Mutations at the interface of a nanobody designed against ClgR

The starting design is a nanobody modelled against a largely helical surface of the transcriptional regulator ClgR.

Target sequence: MASLVREVIGEVLRGARTSQGRTLREVSDAARVSLGYLSEVERGRKEPSSELLNAICDALRVPLSEVLLDAGERMAREERAAHTATTIDASTKIVIPPVVSLAVA

Starting nanobody: AVQLQASGGGFVQPGGSLRLSCAASGFTSSIRAMGWFRQAPGKEREFVSAIIWSLGSTYYADSVKGRFTISRDNSKNTVYLQMNSLRAEDTATYYCAAMLKGEVGLSDPNEYAYWGQGTQVTVSS

The predicted pose of the binder on its target:
């Protein structure tokens, strides 16, 4: 269940915008990007450059550093959940590979 | 320094609702996040929920997801915890806490610098 970095960052940016009660038009105008571009960034369908990320964060009046910290915490939570599921999966499967069965693939 | 004042606890029957408030004062510009923790007798303090001040991002312990909602009043430096569908297991002293800018680990009580007085929540059948 691994999210792409651009997807997590997009979620954080969208959350910041909506928590401020601002529309895509208001923020895209302030960031000098098209409404469609900002929409795609928020959905994780576009990977903005560092320069564009800075412009979007400036328009939102939030520090880029906080966006990255929040993204990191979201990814860490996903990584822990994946580790727990993998650990449970491994503990319920006892695989002692005999030499013969390792030839399969 | 930051001062936190929690309120809104009480006695409620299972399935009921309560709303906790935590008002922050003092040097509140230093706050990265506000969190709620709870402690039942004989147990360690456990994470309930947190909200990142600048972003509005919210986090929940698995045990409360779907039943509790954290929110913030931007104009009052106050955080709320709406607790619905309460269960006996939710009985605890609830504490609000503030994490300073530069810190991470929203679910770790050791990463929170300031703590309010607890407010008791009792859910009894």
């Amino acid at each position: 269940m691994a999210s792409l970095v651009r997807e997590v960052i997009g979620e954080v940016l969208r959350g910041a915008r909506t928590s401020q009660g601002r529309t895509l038009r208001e923020v895209s105008d302030a960031a000098r990007v098209s409404l469609g571009y900002l929409s795609e960034v928020e959905r994780g369908r576009k990977e903005p450059s560092s320069e564009l990320l800075n412009a979007i964060c400036d328009a939102l009046r939030v520090p880029l550093s906080e966006v990255l910290l929040d993204a990191g915490e979201r990814m860490a939570r996903e990584e822990r959940a994946a580790h727990t599921a993998t650990t449970i999966d491994a503990s319920t499967k006892i695989v002692i590979p005999p030499v013969v069965s390792l030839a399969v693939a | 320094a930051v001062q936190l004042q929690a309120s809104g606890g009480g006695f409620v029957q299972p399935g009921g609702s309560l709303r906790l408030s935590c008002a922050a004062s003092g040097f509140t510009s230093s706050i990265r996040a506000m969190g709620w923790f709870r402690q039942a007798p004989g147990k360690e303090r456990e994470f309930v929920s947190a909200i990142i001040w600048s972003l509005g991002s919210t986090y929940y312990a698995d045990s409360v997801k779907g039943r509790f909602t954290i929110s913030r009043d931007n104009s009052k430096n106050t955080v709320y915890l709406q607790m619905n569908s309460l269960r006996a297991e939710d009985t605890a002293t609830y504490y609000c806490a503030a994490m300073l800018k530069g810190e991470v680990g929203l679910s770790d009580p050791n990463e929170y610098a300031y703590w309010g007085q607890g407010t008791q929540v009792t859910v009894s059948s």

Residues are numbered sequentially along each chain, not by an antibody convention. The nanobody leans heavily on CDR2: Ile52, Leu55, Ser57 and Tyr59 surround the target's Asp70, and Leu55 also rests against target Val62 and Val67. From CDR1, Arg32 forms salt bridges with target Glu66 and Glu73, while Gly105 and Leu106 of CDR3 also meet Glu73. All structures and binding effects here are computational predictions, with no experimental measurement behind them. Each step mutates the template, meaning the best design so far, and is compared with it. Mutated residues always belong to the nanobody.

1. Gly56 to His, Tyr59 to Asn and Val104 to Thr are made together. Tyr59 hydrogen-bonds to target Asp70 and lies against Arg74 and Arg77, whereas the other two only graze the target. The variant is expected to be a weaker binder. It cannot be placed reliably on ClgR, and removal of the well-connected tyrosine is a plausible cause.

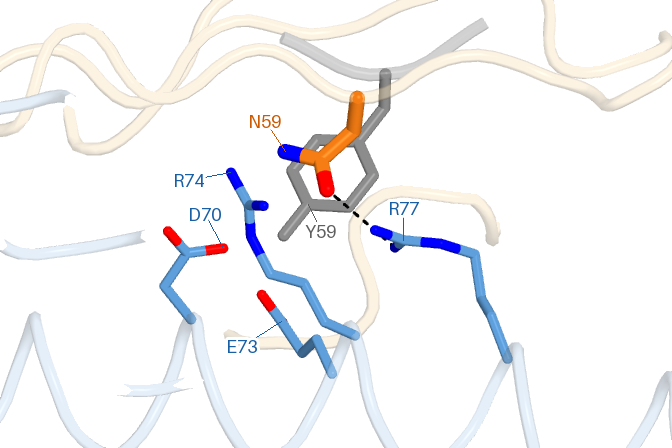
Tyr59 to Asn, with the old side chain in gray, the new in orange, and target Asp70, Glu73, Arg74 and Arg77 in blue. Each close-up shows one of several predicted models, with close polar atoms joined by dashes; some don't hold up in repeat predictions, and the text doesn't count them.

2. This step combines Arg32 to Lys, Tyr59 to Arg and Gly105 to Asn. On the target, Arg32 pairs with Glu66 and Glu73, Tyr59 bonds to Asp70, and the Gly105 backbone bonds to Glu73. A large loss is predicted, and no dependable pose emerges. An arginine at position 59 may be repelled by target Arg74 and Arg77.

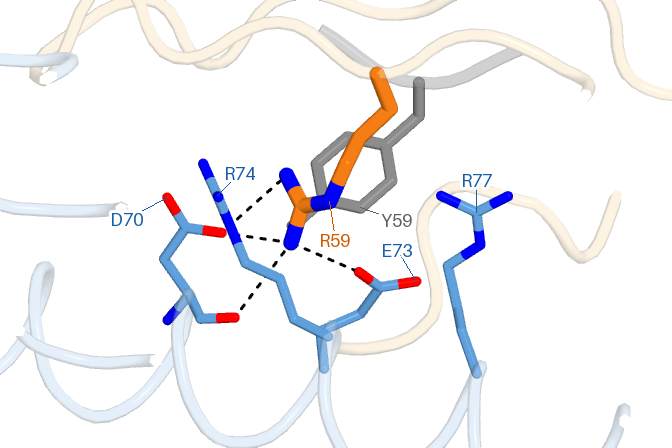
Tyr59 to Arg beside target Asp70, Arg74 and Arg77.

3. Ser57 to Lys accompanies Val104 to Gln. The serine hydrogen-bonds to target Asp70 and Arg74, and the valine brushes target Leu69 and Glu73. The result is expected to be a much weaker binder. Its contacts are uncertain, but a long, positive lysine may fit poorly where a small hydroxyl sat beside Arg74.

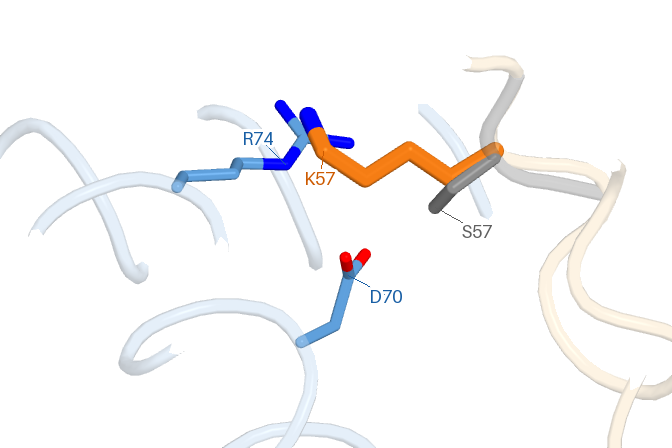
Ser57 to Lys with target Asp70 and Arg74.

4. Arg32 to His and Tyr59 to Asp replace, respectively, the partner of target Glu66 and Glu73 and the ring that reaches target Asp70. The prediction is a large loss, with no reliable placement. Histidine is shorter than arginine and mostly neutral, and aspartate would bring negative charge toward Asp70, so either could contribute.

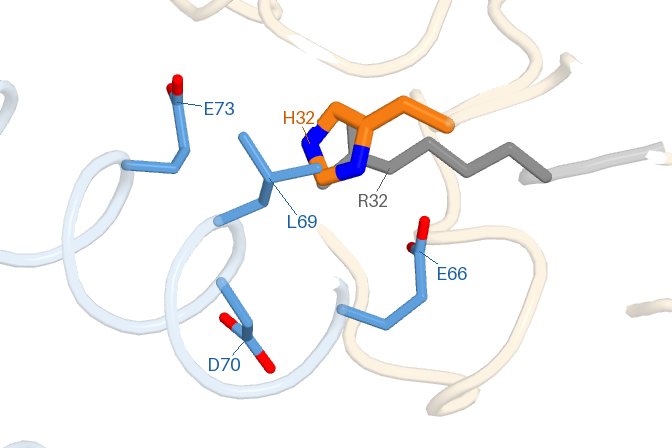
Arg32 to His near target Glu66 and Glu73.

5. Arg32 to Asn is paired with Gly105 to Ser. Both old residues engage target Glu73, and the arginine also reaches Glu66. This variant is expected to be a stronger binder and becomes the template. Asn32 hydrogen-bonds to target Ser65, while Ser105 makes only light contact. In CDR2, Ile52 gains packing against target Glu66 and Leu69, and Ser54 a backbone hydrogen bond to Glu66; Leu55 lets go of target Ser19 and Val67, and Tyr59 of target Arg74. The benefit may come from this overall resettling.

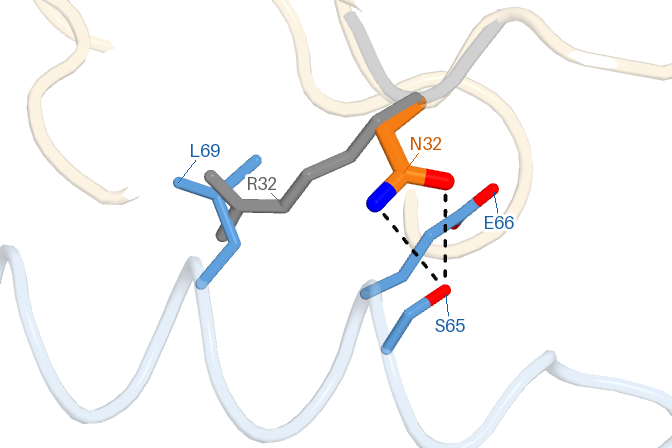
Arg32 to Asn with target Ser65, Glu66 and Leu69.

6. Tyr59 to Asn now comes with Met99 to Ile. In this template the tyrosine bonds to target Asp70 and rests on Glu73 and Arg77, and Met99 of CDR3 lies against target Leu69. A large predicted loss follows. No trustworthy pose is found, perhaps because asparagine cannot span the surface that the ring covered.

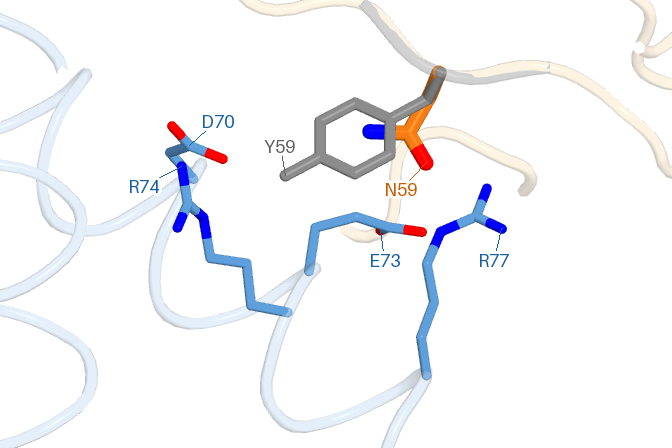
Tyr59 to Asn alongside target Asp70, Glu73 and Arg77.

7. Tyr59 to Arg and Leu106 to Tyr alter residues that both pack against target Glu73; the leucine also covers target Leu69. The pair is expected to give a much weaker binder, whose position is unresolved. Charge repulsion at position 59 and excess bulk at 106 are both possible reasons.

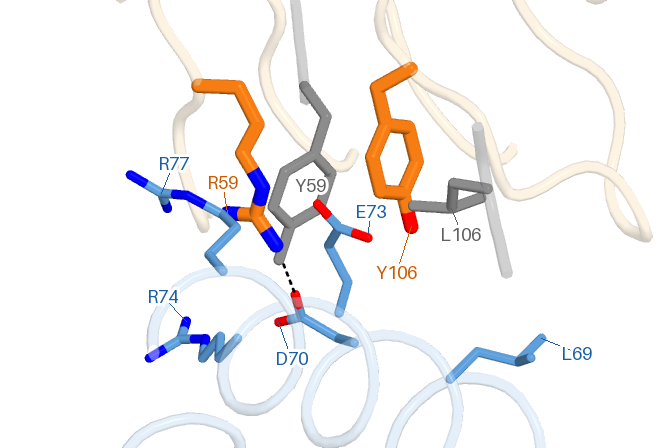
Tyr59 to Arg and Leu106 to Tyr with target Leu69, Asp70, Glu73 and Arg77.

8. Val104 to Ile and Ser107 to Glu both fall in CDR3. The valine skims target Leu69, and the serine has no consistent partner. The outcome is a predicted gain, and both mutations enter the template. Ile104 remains peripheral, but Glu107 forms salt bridges with target Arg77 and Arg80. These probably outweigh its closeness to the like-charged target Glu73 and the loss of Leu106's backbone hydrogen bond to that residue.

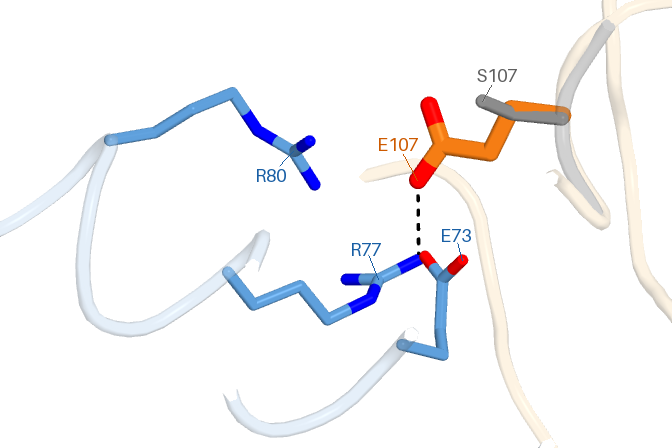
Ser107 to Glu with target Glu73, Arg77 and Arg80.

9. The mutations are Ser54 to His, Lys101 to Leu and Leu106 to Ile. Ser54 hydrogen-bonds to target Glu66, Lys101 just reaches target Ser65, and Leu106 covers target Leu69 and Glu73. Binding is predicted to be much weaker. His54 keeps the hydrogen bonds and adds packing against target Val62 and Pro63, but Ile106 no longer covers Leu69. That lost hydrophobic contact may matter more than the additions.

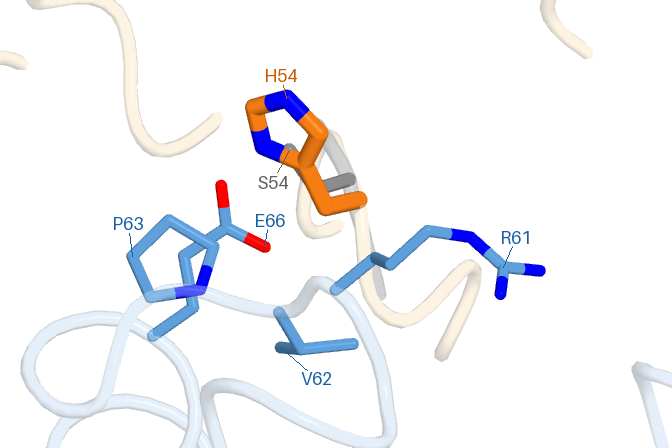
Ser54 to His beside target Val62, Pro63 and Glu66.

10. Ser30 to Asp, Ser54 to Thr and Glu103 to Ala touch all three CDRs. Ser30 has no lasting contact, Ser54 bonds to target Glu66, and Glu103 grazes target Leu69. A gain is predicted, and all three are carried forward. Thr54 preserves the bonds to Glu66 while packing against target Val62 and Pro63, and Leu106 regains its backbone bond to target Glu73. Threonine's extra methyl is the most visible explanation, although Asp30 and Ala103, which add no contacts, could act indirectly.

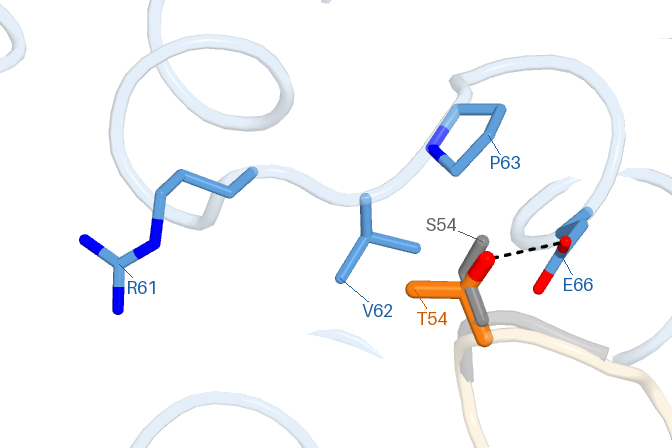
Ser54 to Thr beside target Val62, Pro63 and Glu66.

11. Thr54 to Tyr and Leu55 to Met change neighbours in CDR2. Thr54 meets target Val62, Pro63 and Glu66, and Leu55 nestles among target Val12, Val62, Glu66, Val67 and Asp70. The variant is expected to be a weaker binder. Tyr54 gives up Val62 and the side-chain bond to Glu66, while Met55 reaches target Ala16 but leaves Val67 and Asp70. Both appear to fit less closely.

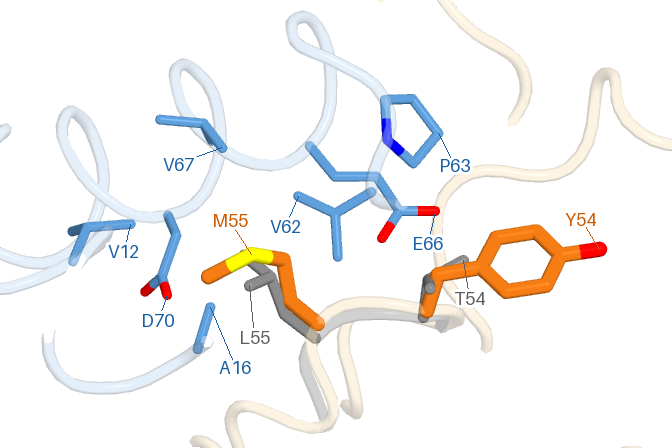
Thr54 to Tyr and Leu55 to Met with target Val12, Val62, Pro63, Glu66 and Val67.

12. Asn32 to Arg restores a starting residue, alongside Glu107 to Tyr. The asparagine contacts target Ser65 and Glu66, and the glutamate pairs with target Arg77 and Arg80. The predicted loss is large, and the pose is uncertain. Tyrosine cannot make those salt bridges, and arginine may not suit the arrangement adopted in step 5.

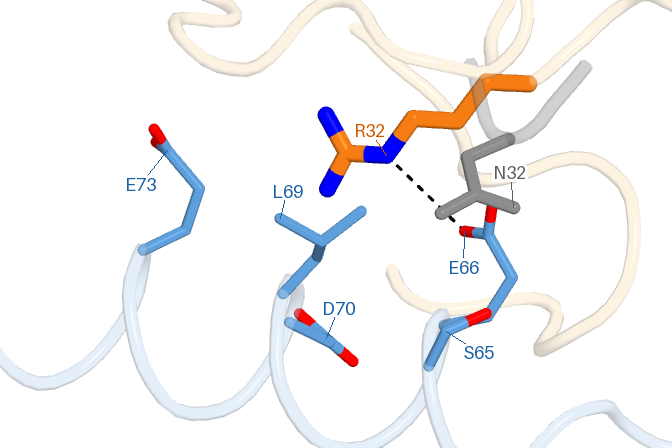
Asn32 to Arg near target Ser65, Glu66 and Glu73.

13. Asn32 to Ile and Leu106 to Asn replace a hydrogen-bond partner of target Ser65 and a hydrophobic neighbour of target Leu69 and Glu73. A much weaker binder is expected. Ile32 packs against target Glu66 and Leu69 but lacks the Ser65 bond, and Asn106 keeps Glu73 while losing Leu69. Each position seems to prefer its previous polarity, though the effects cannot be separated.

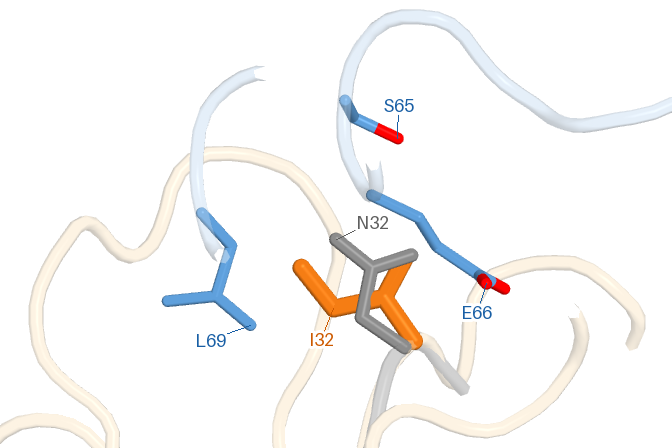
Asn32 to Ile with target Ser65, Glu66 and Leu69.

14. Ile31 to Asn joins Glu107 to Trp. The isoleucine lightly touches target Glu66, while the glutamate bridges to target Arg77 and Arg80. This brings a predicted loss. Asn31 stays marginal, the nanobody's Asn32 stops packing against Glu66, and Trp107 only brushes target Glu73 and Arg80. A large ring is apparently no substitute for complementary charge.

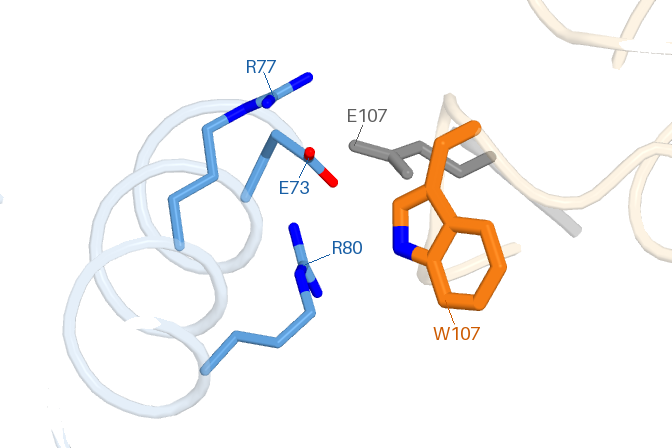
Glu107 to Trp with target Glu73, Arg77 and Arg80.

15. Thr54 to Ser is combined with Leu106 to Phe. The threonine lies against target Val62 and Pro63, and the leucine against target Leu69 and Glu73. The variant is expected to be a far weaker binder. Ser54 loses Pro63, and Phe106 retains the packing but not the backbone bond to Glu73. These modest changes do not fully explain so large an effect.

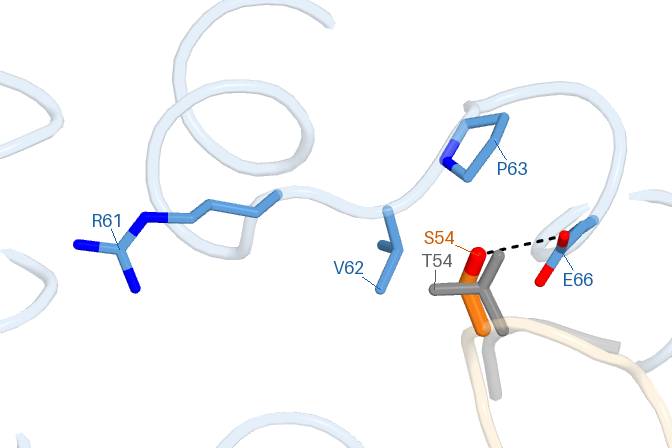
Thr54 to Ser beside target Val62, Pro63 and Glu66.

16. Ile31 to Leu and Leu55 to Trp alter a residue at the fringe of target Glu66 and one seated among target Val12, Val62 and Val67. A large loss is predicted. Trp55 nevertheless reaches target Ala16 and bonds to Asp70, and Tyr59 gains contact with target Arg74. Meanwhile, the backbone bonds from position 55 to target Glu66 and from Leu106 to target Glu73 disappear, and Thr54 leaves target Pro63. The bulky ring may displace the surrounding interface.

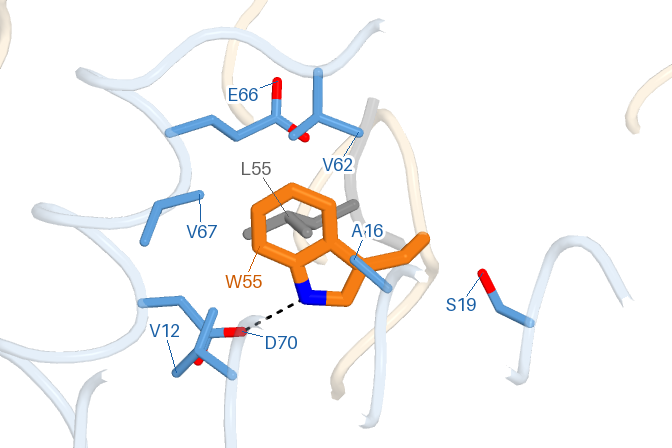
Leu55 to Trp among target Val12, Ala16, Val62, Val67 and Asp70.

17. Thr54 to Arg and Tyr59 to Asp act at both ends of the CDR2 contact, where threonine meets target Val62, Pro63 and Glu66 and tyrosine bonds to the side chain and backbone of target Asp70. The design is expected to be a much weaker binder and has no well-defined pose. Crowding at 54 and repulsion between Asp59 and Asp70 are plausible causes.

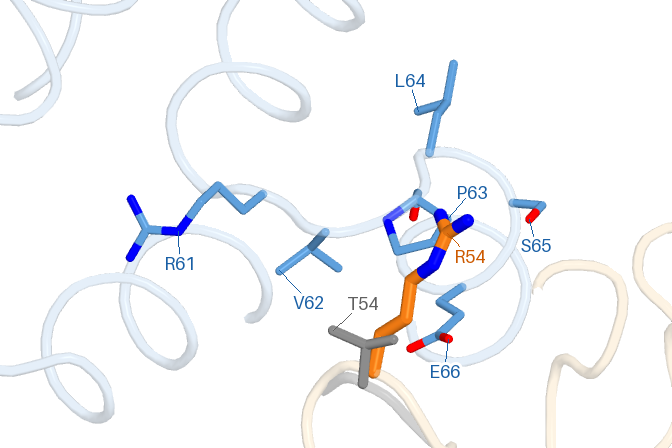
Thr54 to Arg near target Arg61, Val62, Pro63 and Glu66.

18. Ala33 to Trp, Thr54 to Lys and Ser57 to Glu each enlarge a small residue. On the target, Ala33 skims Leu69, Thr54 bonds to Glu66 and Ser57 bonds to Asp70. The outcome is a large predicted loss, without a reliable model of the complex. The added volume may not fit, and Glu57 would face a like charge in Asp70.

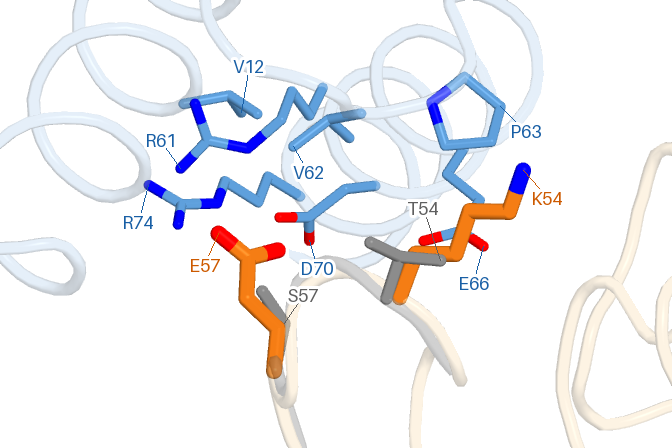
Thr54 to Lys and Ser57 to Glu with target Val62, Glu66, Asp70 and Arg74.

19. Ser57 to Asn and Met99 to Ile replace a hydrogen-bond partner of target Asp70 and a packing partner of target Leu69. Predicted binding is essentially unchanged, and the template stays. Asn57 keeps the bond and also rests against Asp70, while Ile99 hardly reaches Leu69. Unless their effects cancel, both are tolerated, which points toward Tyr59 to Asn as the main problem in step 6.

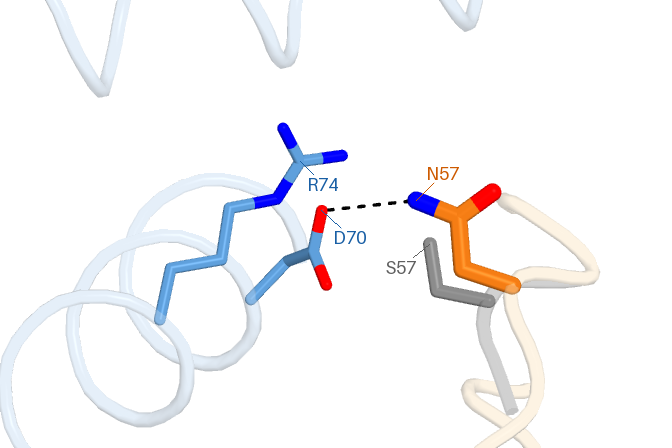
Ser57 to Asn with target Asp70 and Arg74.

The best design overall is the template from step 10, which is expected to be a much stronger binder than the start and has a confidently modelled interface. It carries Ser30 to Asp, Arg32 to Asn, Ser54 to Thr, Glu103 to Ala, Val104 to Ile, Gly105 to Ser and Ser107 to Glu.

Final nanobody: AVQLQASGGGFVQPGGSLRLSCAASGFTSDINAMGWFRQAPGKEREFVSAIIWTLGSTYYADSVKGRFTISRDNSKNTVYLQMNSLRAEDTATYYCAAMLKGAISLEDPNEYAYWGQGTQVTVSS

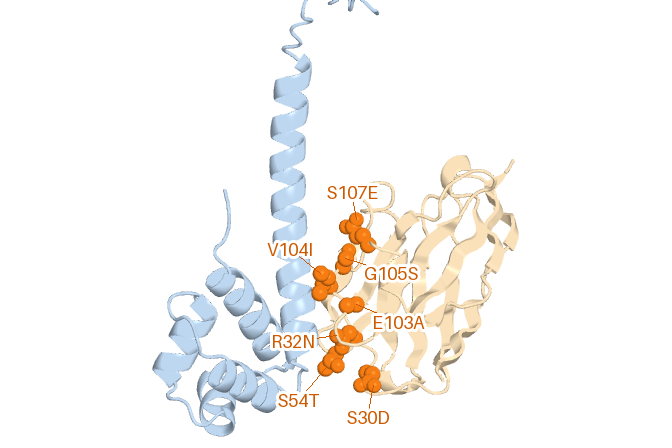
The final complex, with ClgR in pale blue, the nanobody in pale orange, and side chains that differ from the start as orange spheres.

Because no mutation is tested alone, the preferences of ClgR at each position remain inferences. In CDR2, which carries much of the interface, the predictions favor a compact threonine at 54 that bonds to target Glu66 and packs against Val62 and Pro63, together with a leucine at 55 for the target's cluster of valines. Target Asp70 is best met by Ile52, a small neutral hydrogen-bonding residue at 57, and Tyr59, without which no variant finds a reliable pose. Around this core, they favor asparagine at 32 for target Ser65, leucine at 106 for target Leu69 and Glu73, and glutamate at 107 for target Arg77 and Arg80. They argue against replacing Tyr59 or Leu106, adding bulk at 54 or 55, placing a charge at 57, or exchanging the acid at 107 for an aromatic ring. On this surface, matching size and charge appears to count for more than simply adding contacts.